# A helical minibinder against a TetR-family regulator

The starting design is a 67-residue minibinder that lays two helices against a TetR-family transcriptional regulator from Slackia heliotrinireducens. All structures and binding outcomes here come from a prediction model, not from measurement.

Target sequence: MGSIDTMMLLGDTFVELSENLPFDKISVSDIVAASQKNRKTFYYHFESKTHLIRWIFRSDLARMLRDRFEESQLVFEPMTEESMPDLPYYVRLKTGVRSLDSSEFLRAFADVLQERKTYYRRALRSNEPDSLRTYLINLYTPALEDDIRFILSNRWLSESSIRFLAEFYSGAIITYIITKLSTSDDEDILEDMKHFTNIVHSSLEEQINQQQLRRMA

Starting design: MDKKLKKHLYEFLEFLKEMLEEVKAKEVSEDNKELKQVAIESLEMQIRMLERFLKEQDEKDAAEERQ

Modelled complex:
Amino acid sequence: MGSIDTMMLLGDTFVELSENLPFDKISVSDIVAASQKNRKTFYYHFESKTHLIRWIFRSDLARMLRDRFEESQLVFEPMTEESMPDLPYYVRLKTGVRSLDSSEFLRAFADVLQERKTYYRRALRSNEPDSLRTYLINLYTPALEDDIRFILSNRWLSESSIRFLAEFYSGAIITYIITKLSTSDDEDILEDMKHFTNIVHSSLEEQINQQQLRRMA
Amino acid sequence: MDKKLKKHLYEFLEFLKEMLEEVKAKEVSEDNKELKQVAIESLEMQIRMLERFLKEQDEKDAAEERQ
């Protein structure tokens, strides 16, 4: 409880500072000064500013997923040194329920970004290896790999094709979101995403409707 | 490759190309210009990746039909 309160304060402080400063102009020293903490407190919770930026998103997403999905649907990372295994990041695909699947997850994901739209526009701008954008692609590619294998279990695709499709769809979803964030001040990032979702998820859902999904869960 | 899946991927390729044209045409605020350029470059890369993948699948399918 006290540890999570401090983490939230540090995160909220960074978001507030970023309203008026570029991310690369905000140091750990700036964050601790503005939150009335010290560097020791910061490094007790976070390895780096990059870790804090990832945690802000994961914390926002976890709250949104817990609000919208049943506990049994929540998917967590395996425990590793760099993972956040207590924070849900994805949801279980329900066999035969098209509208409850990825589209509800994508809505929740988009709503996280919409609630802090100015912040996430700035957070998603970088394409550096340690950027939030790269983190999100790497986070979701393995999950989509598993989903693709699950959906196509009665049809052999090469391992390279499965990996390509997972990486491609992860990148395409992120690219669509970046496109909408850059070109719209609308409140609904996903309005045109509905058309995108029909194409992307229709590829996976079309395989589902060919009966492969119904029995392979 | 499954013919329905390949057809869908070609349709998705056309969707990406249409979205790229729409993004290029849209004027945005100064604060969003960098993110717009990121979106354009990402779309261009996604289009090239999918085109290459589909070309490879078409070549594989053609080779298998000659058997």

Binder helix 1 sets Leu9, Phe12, Phe15, Leu16 and Met19 against a largely hydrophobic target surface that includes Leu165, Phe168, Tyr176 and Phe196. Helix 2 runs alongside it, from Glu34 and Leu35 at the target's Arg125 to Phe53 at its Phe164. The connecting loop rests on target Thr183. Throughout, residues numbered above 100 belong to the target and the rest to the binder.

Each variant is compared with the working design, the best one up to that point.

## L5Y

Leu5, early in binder helix 1, only grazes target Ser203. As far as predicted binding goes, the swap to tyrosine is neutral. The ring reaches target Leu165, so there seems to be room for it, but the contact brings no clear benefit and the swap is not kept.

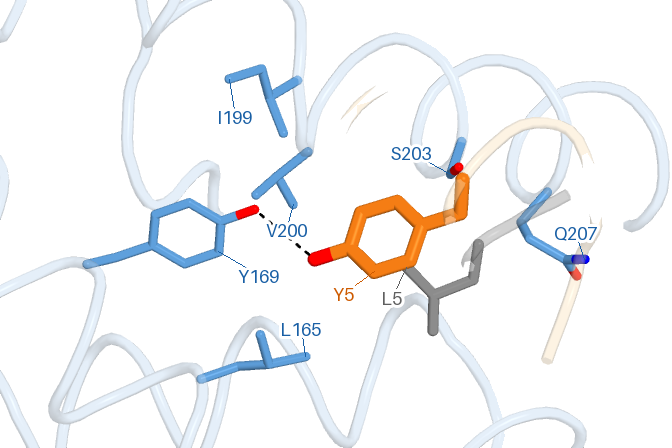
L5Y near target Leu165 and Ser203, with the old side chain gray, the new one orange and target residues blue. The close-ups each come from a single predicted structure, whose polar contacts are dashed; some don't hold up in repeat predictions, and the text doesn't count them.

## L35V

Leu35 in helix 2 nestles among the target's Arg121, Arg125, Ile178, Leu181 and Ser182. With valine here, predicted binding is down against the working design. The model cannot place the variant reliably. Valine is shorter and less suited to a helix, and probably leaves this pocket underfilled.

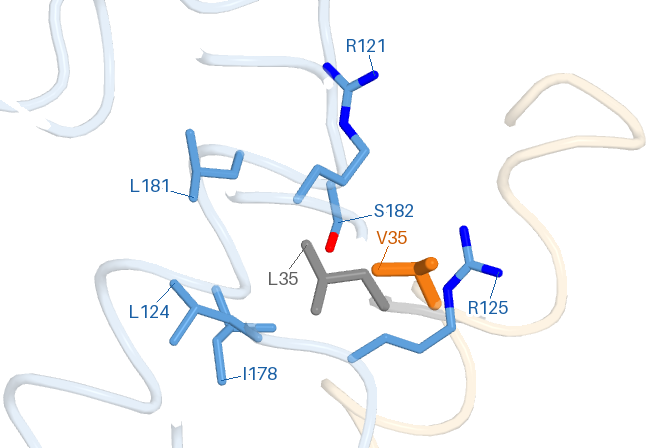
L35V among target Arg121, Arg125, Ile178 and Leu181.

## F53L

Phe53, toward the end of helix 2, lies against target Ser161 and Phe164. In the model, changing it to leucine seems to hurt binding badly. No dependable pose emerges. Leucine is still hydrophobic, so what is missing may be the ring's breadth and its aromatic pairing with Phe164.

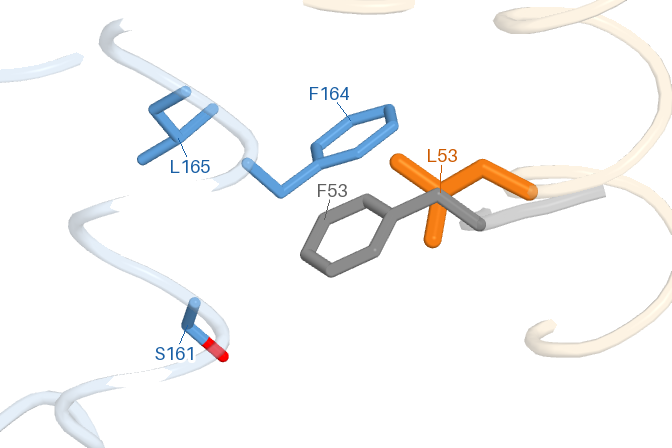
F53L beside target Ser161, Phe164 and Leu165.

## K26R

Lys26, in the connecting loop, touches target Thr183 and hydrogen bonds to its backbone. From what the model says, arginine here likely diminishes binding. The variant's placement is uncertain. The charge is unchanged, so the bulkier guanidinium group may simply fit this spot less well.

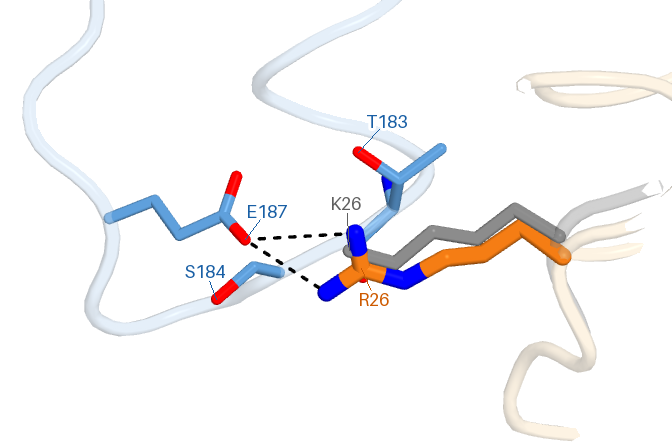
K26R near target Thr183, Ser184 and Glu187.

## E34W

Glu34 in helix 2 rests against target Arg125 and forms a salt bridge with it. For predicted binding, tryptophan here is detrimental. The model settles on no clear arrangement. An indole can stack against arginine, but it cannot supply the negative charge, which is the likely loss.

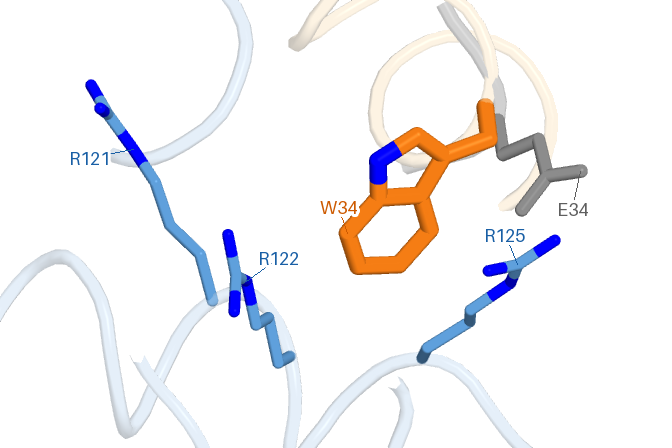
E34W near target Arg121, Arg122 and Arg125.

## F15Y

Phe15 in helix 1 leans on target Phe196. With tyrosine in its place, predicted binding is sharply up, and F15Y enters the working design. The ring keeps Phe196 and adds target Ile199, while on the other helix binder Val38 gains contact with Arg125. The hydroxyl may suit a partly exposed site and help both helices settle, though no hydrogen bond to the target appears to explain so large a gain.

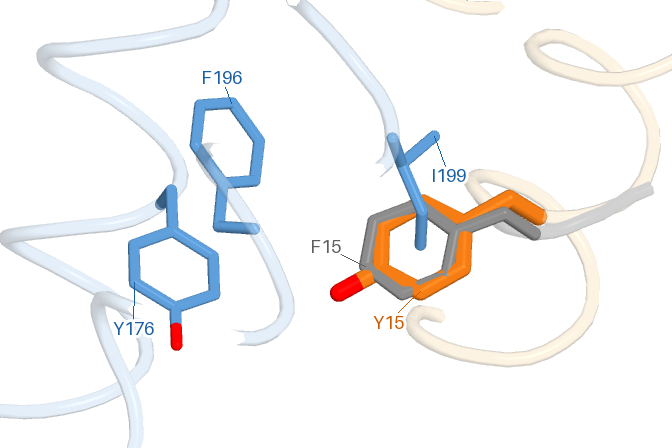
F15Y beside target Tyr176, Phe196 and Ile199.

## V38T

Val38 in helix 2 now contacts target Arg125 and Ile178. The swap to threonine seems to hurt modelled binding severely. Thr38 only brushes Arg125 and Arg133, and a hydrogen bond gained between binder Ser42 and Arg133 does not compensate. The two side chains are similar in shape, so trading a methyl for a hydroxyl probably spoils a nonpolar fit.

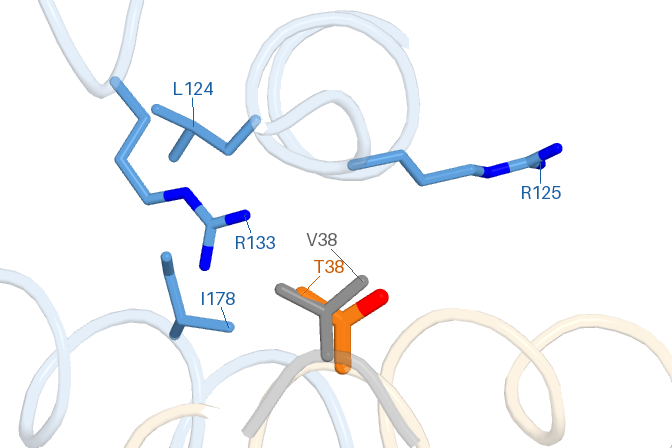
V38T among target Leu124, Arg125, Arg133 and Ile178.

## M1V

Met1, at the binder's N-terminus, has only a glancing contact with target Leu157. According to the model, valine here likely has no effect on binding. Val1 sits more closely against Leu157, and binder Gln46 moves its hydrogen bond from the backbone of Ala172 to that of Phe168. A chain end may be too mobile to add much, and Met1 stays.

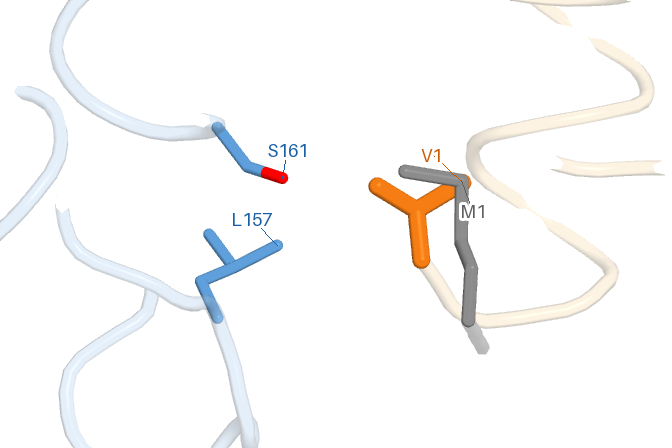
M1V near target Leu157 and Ser161.

## V23T

Val23, late in helix 1, sits against target Thr179. As far as predicted binding goes, threonine here is beneficial, and V23T joins F15Y in the working design. Thr23 keeps the same partner. Binder Met19 gains Phe196, while Phe12 loses Ala172 and Val38 loses Ile178. A small polar side chain may suit the neighboring threonine, though the shuffled contacts leave the cause unclear.

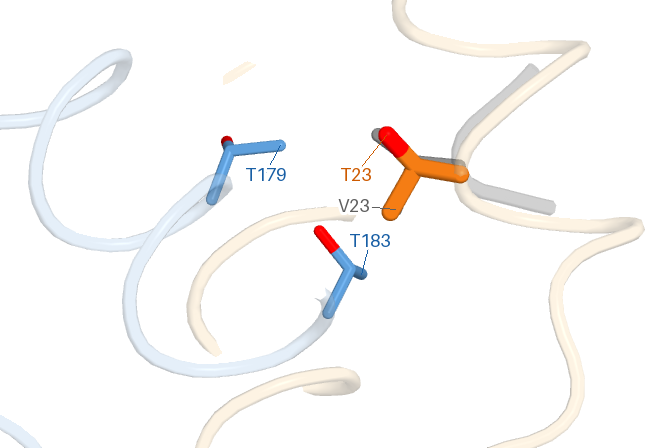
V23T beside target Thr179 and Thr183.

## K4E

Lys4, at the start of helix 1, skims target Arg155 and Glu206. With glutamate here, predicted binding is flat against the working design, which keeps its lysine. Glu4 stays only loosely near Arg155, Ser202 and Ser203, and binder Phe12 regains Ala172. The position is probably too peripheral for its charge to count.

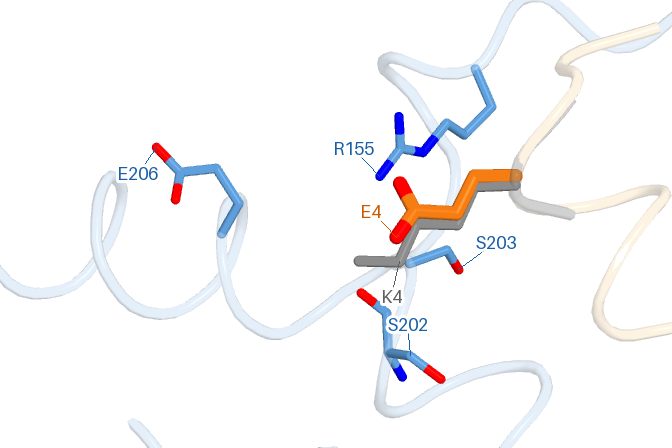
K4E near target Arg155, Ser202, Ser203 and Glu206.

## M45H

Met45 in helix 2 makes no lasting contact with the target. The swap to histidine seems not to matter for computed binding, and it is not carried forward. His45 finds no regular partner either, as expected for a position outside the interface.

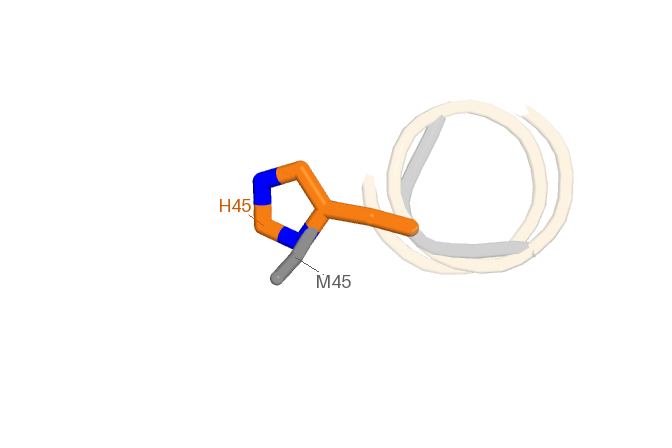
M45H, with no target residue close enough to be drawn.

## L5V

In the current working design, Leu5 rests on target Leu157. The model suggests that valine here likely diminishes binding. Val5 contacts Arg155 instead, and Phe12 regains Ala172. Since tyrosine was tolerated earlier, the position may need enough length to reach a target leucine, or may dislike a β-branched residue in the helix.

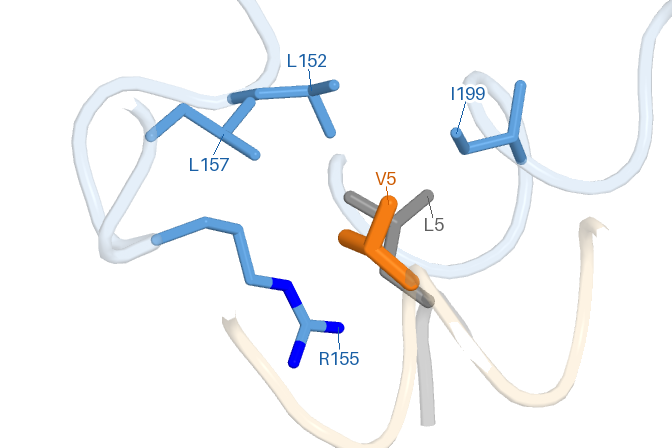
L5V near target Leu152, Arg155 and Leu157.

## Y15I

Tyr15 now lies against target His195 and Phe196. For predicted binding, isoleucine here is strongly detrimental. Ile15 leaves both rings for Ile199, and binder Met19 also loses Phe196, although Phe12 regains Ala172. A compact, branched side chain probably cannot cover this aromatic patch.

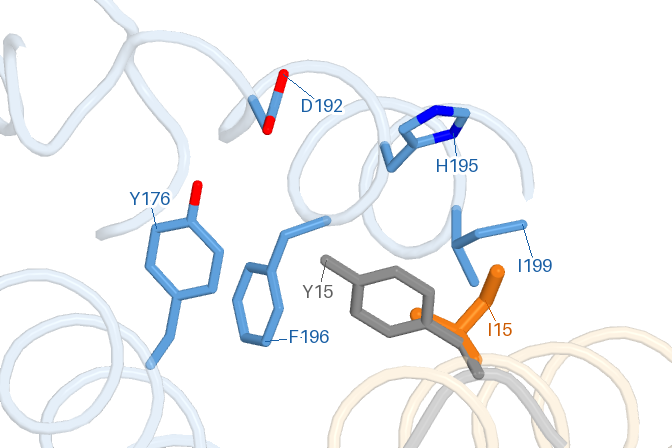
Y15I among target Tyr176, His195, Phe196 and Ile199.

## D31R

Asp31, at the start of helix 2, makes only slight contact with target Arg125. With arginine here, predicted binding is far down. Arg31 brings a positive charge close to target Arg121. Binder Asn32 loses its contact with that arginine and Met19 loses Phe196, while Phe12 regains Ala172. Repulsion is the likely cause, showing how a residue can matter with little direct contact.

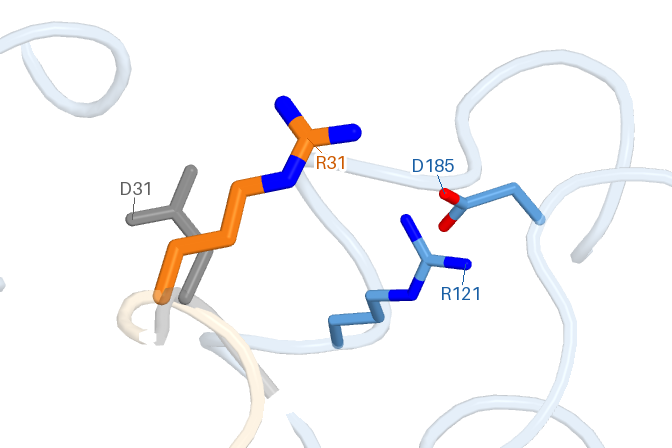
D31R near target Arg121 and Asp185.

## Y15L

This variant replaces Tyr15, the partner of target His195 and Phe196, with leucine. In the model, the swap seems to hurt binding greatly. Leu15 keeps His195 but loses Phe196, and Phe12 again picks up Ala172. Leucine suits a helix well, so the problem it shares with isoleucine is probably the missing ring and hydroxyl.

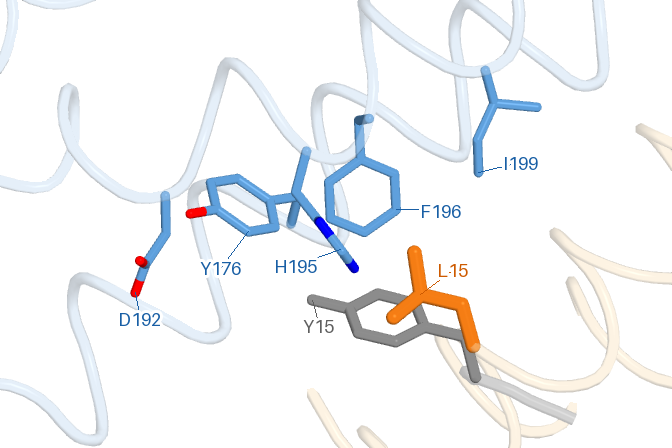
Y15L among target Tyr176, His195, Phe196 and Ile199.

## L9D

Leu9 in helix 1 meets target Leu165. From what the model says, aspartate here likely diminishes binding by a wide margin. The variant has no trustworthy pose. Pressing a carboxylate against a hydrophobic surface is costly, and aspartate may also weaken the helix.

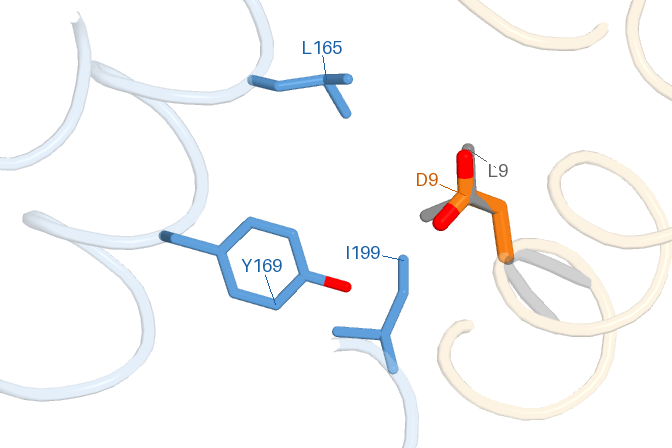
L9D laid onto the earlier design's pose, near target Leu165, Tyr169 and Ile199.

## M19L

Met19 in helix 1 spans target Tyr176, Thr179 and Phe196. As far as predicted binding goes, leucine here is neutral, and the methionine stays. Leu19 retains only Thr179, so the aromatic contacts at this position appear dispensable. Phe12 regains Ala172, but that also happens in poorer variants and says little about the outcome.

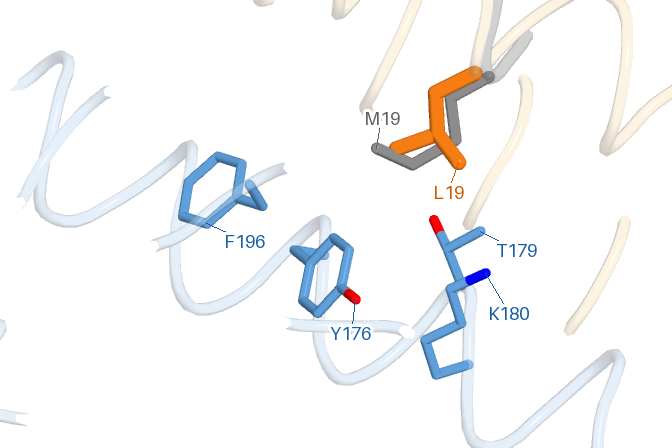
M19L among target Tyr176, Thr179 and Phe196.

## E34V

Glu34 still forms its salt bridge with target Arg125. With valine in its place, predicted binding is steeply down. Val34 still touches Arg125, and Phe12 regains Ala172, but the salt bridge is gone. Together with E34W, this suggests that the charge matters more than contact alone.

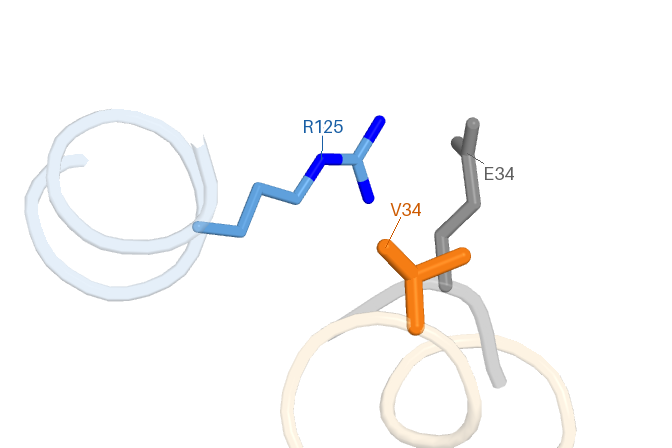
E34V beside target Arg125.

## The final design

The best design overall carries F15Y+V23T. It is predicted to bind far better than the start, and its interface is modelled with confidence. The larger step comes from F15Y.

Final sequence: MDKKLKKHLYEFLEYLKEMLEETKAKEVSEDNKELKQVAIESLEMQIRMLERFLKEQDEKDAAEERQ

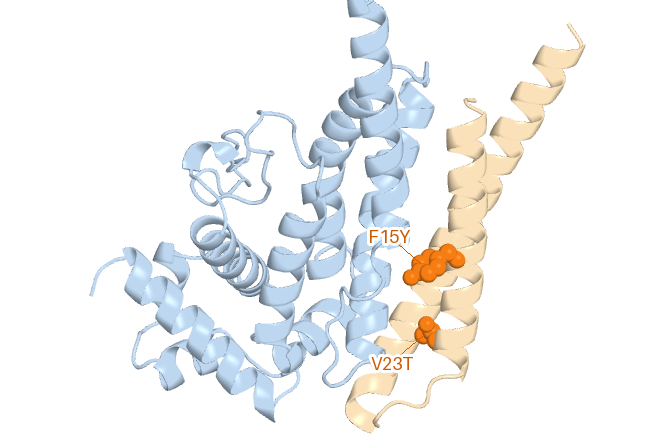
The final complex, with the target pale blue, the binder pale orange and the side chains that differ from the start as orange spheres.

## What this target wants

The predictions favor aromatic rings opposite the target's own: tyrosine at binder position 15 against His195 and Phe196, and phenylalanine at 53 against Phe164. They favor nonpolar side chains of the right size elsewhere, with Leu9 on Leu165, Leu35 in the pocket by Ile178 and Leu181, Val38 against Arg125, and something longer than valine at 5. Binder Phe12, Leu16, Gln46 and Leu50 surround target Phe168 and look central, but no variant tests them.

Around the connecting loop, the model prefers polar residues: threonine over valine at 23, lysine over arginine at 26, and glutamate at 34 to pair with Arg125. Positions 1, 4, 19 and 45 each tolerate the swap tried.

The predictions argue against replacing the rings at 15 or 53 with aliphatic side chains, shortening Leu5 or Leu35, making 9 or 38 polar, removing the acid at 34, and placing a positive charge at 31 beside target Arg121.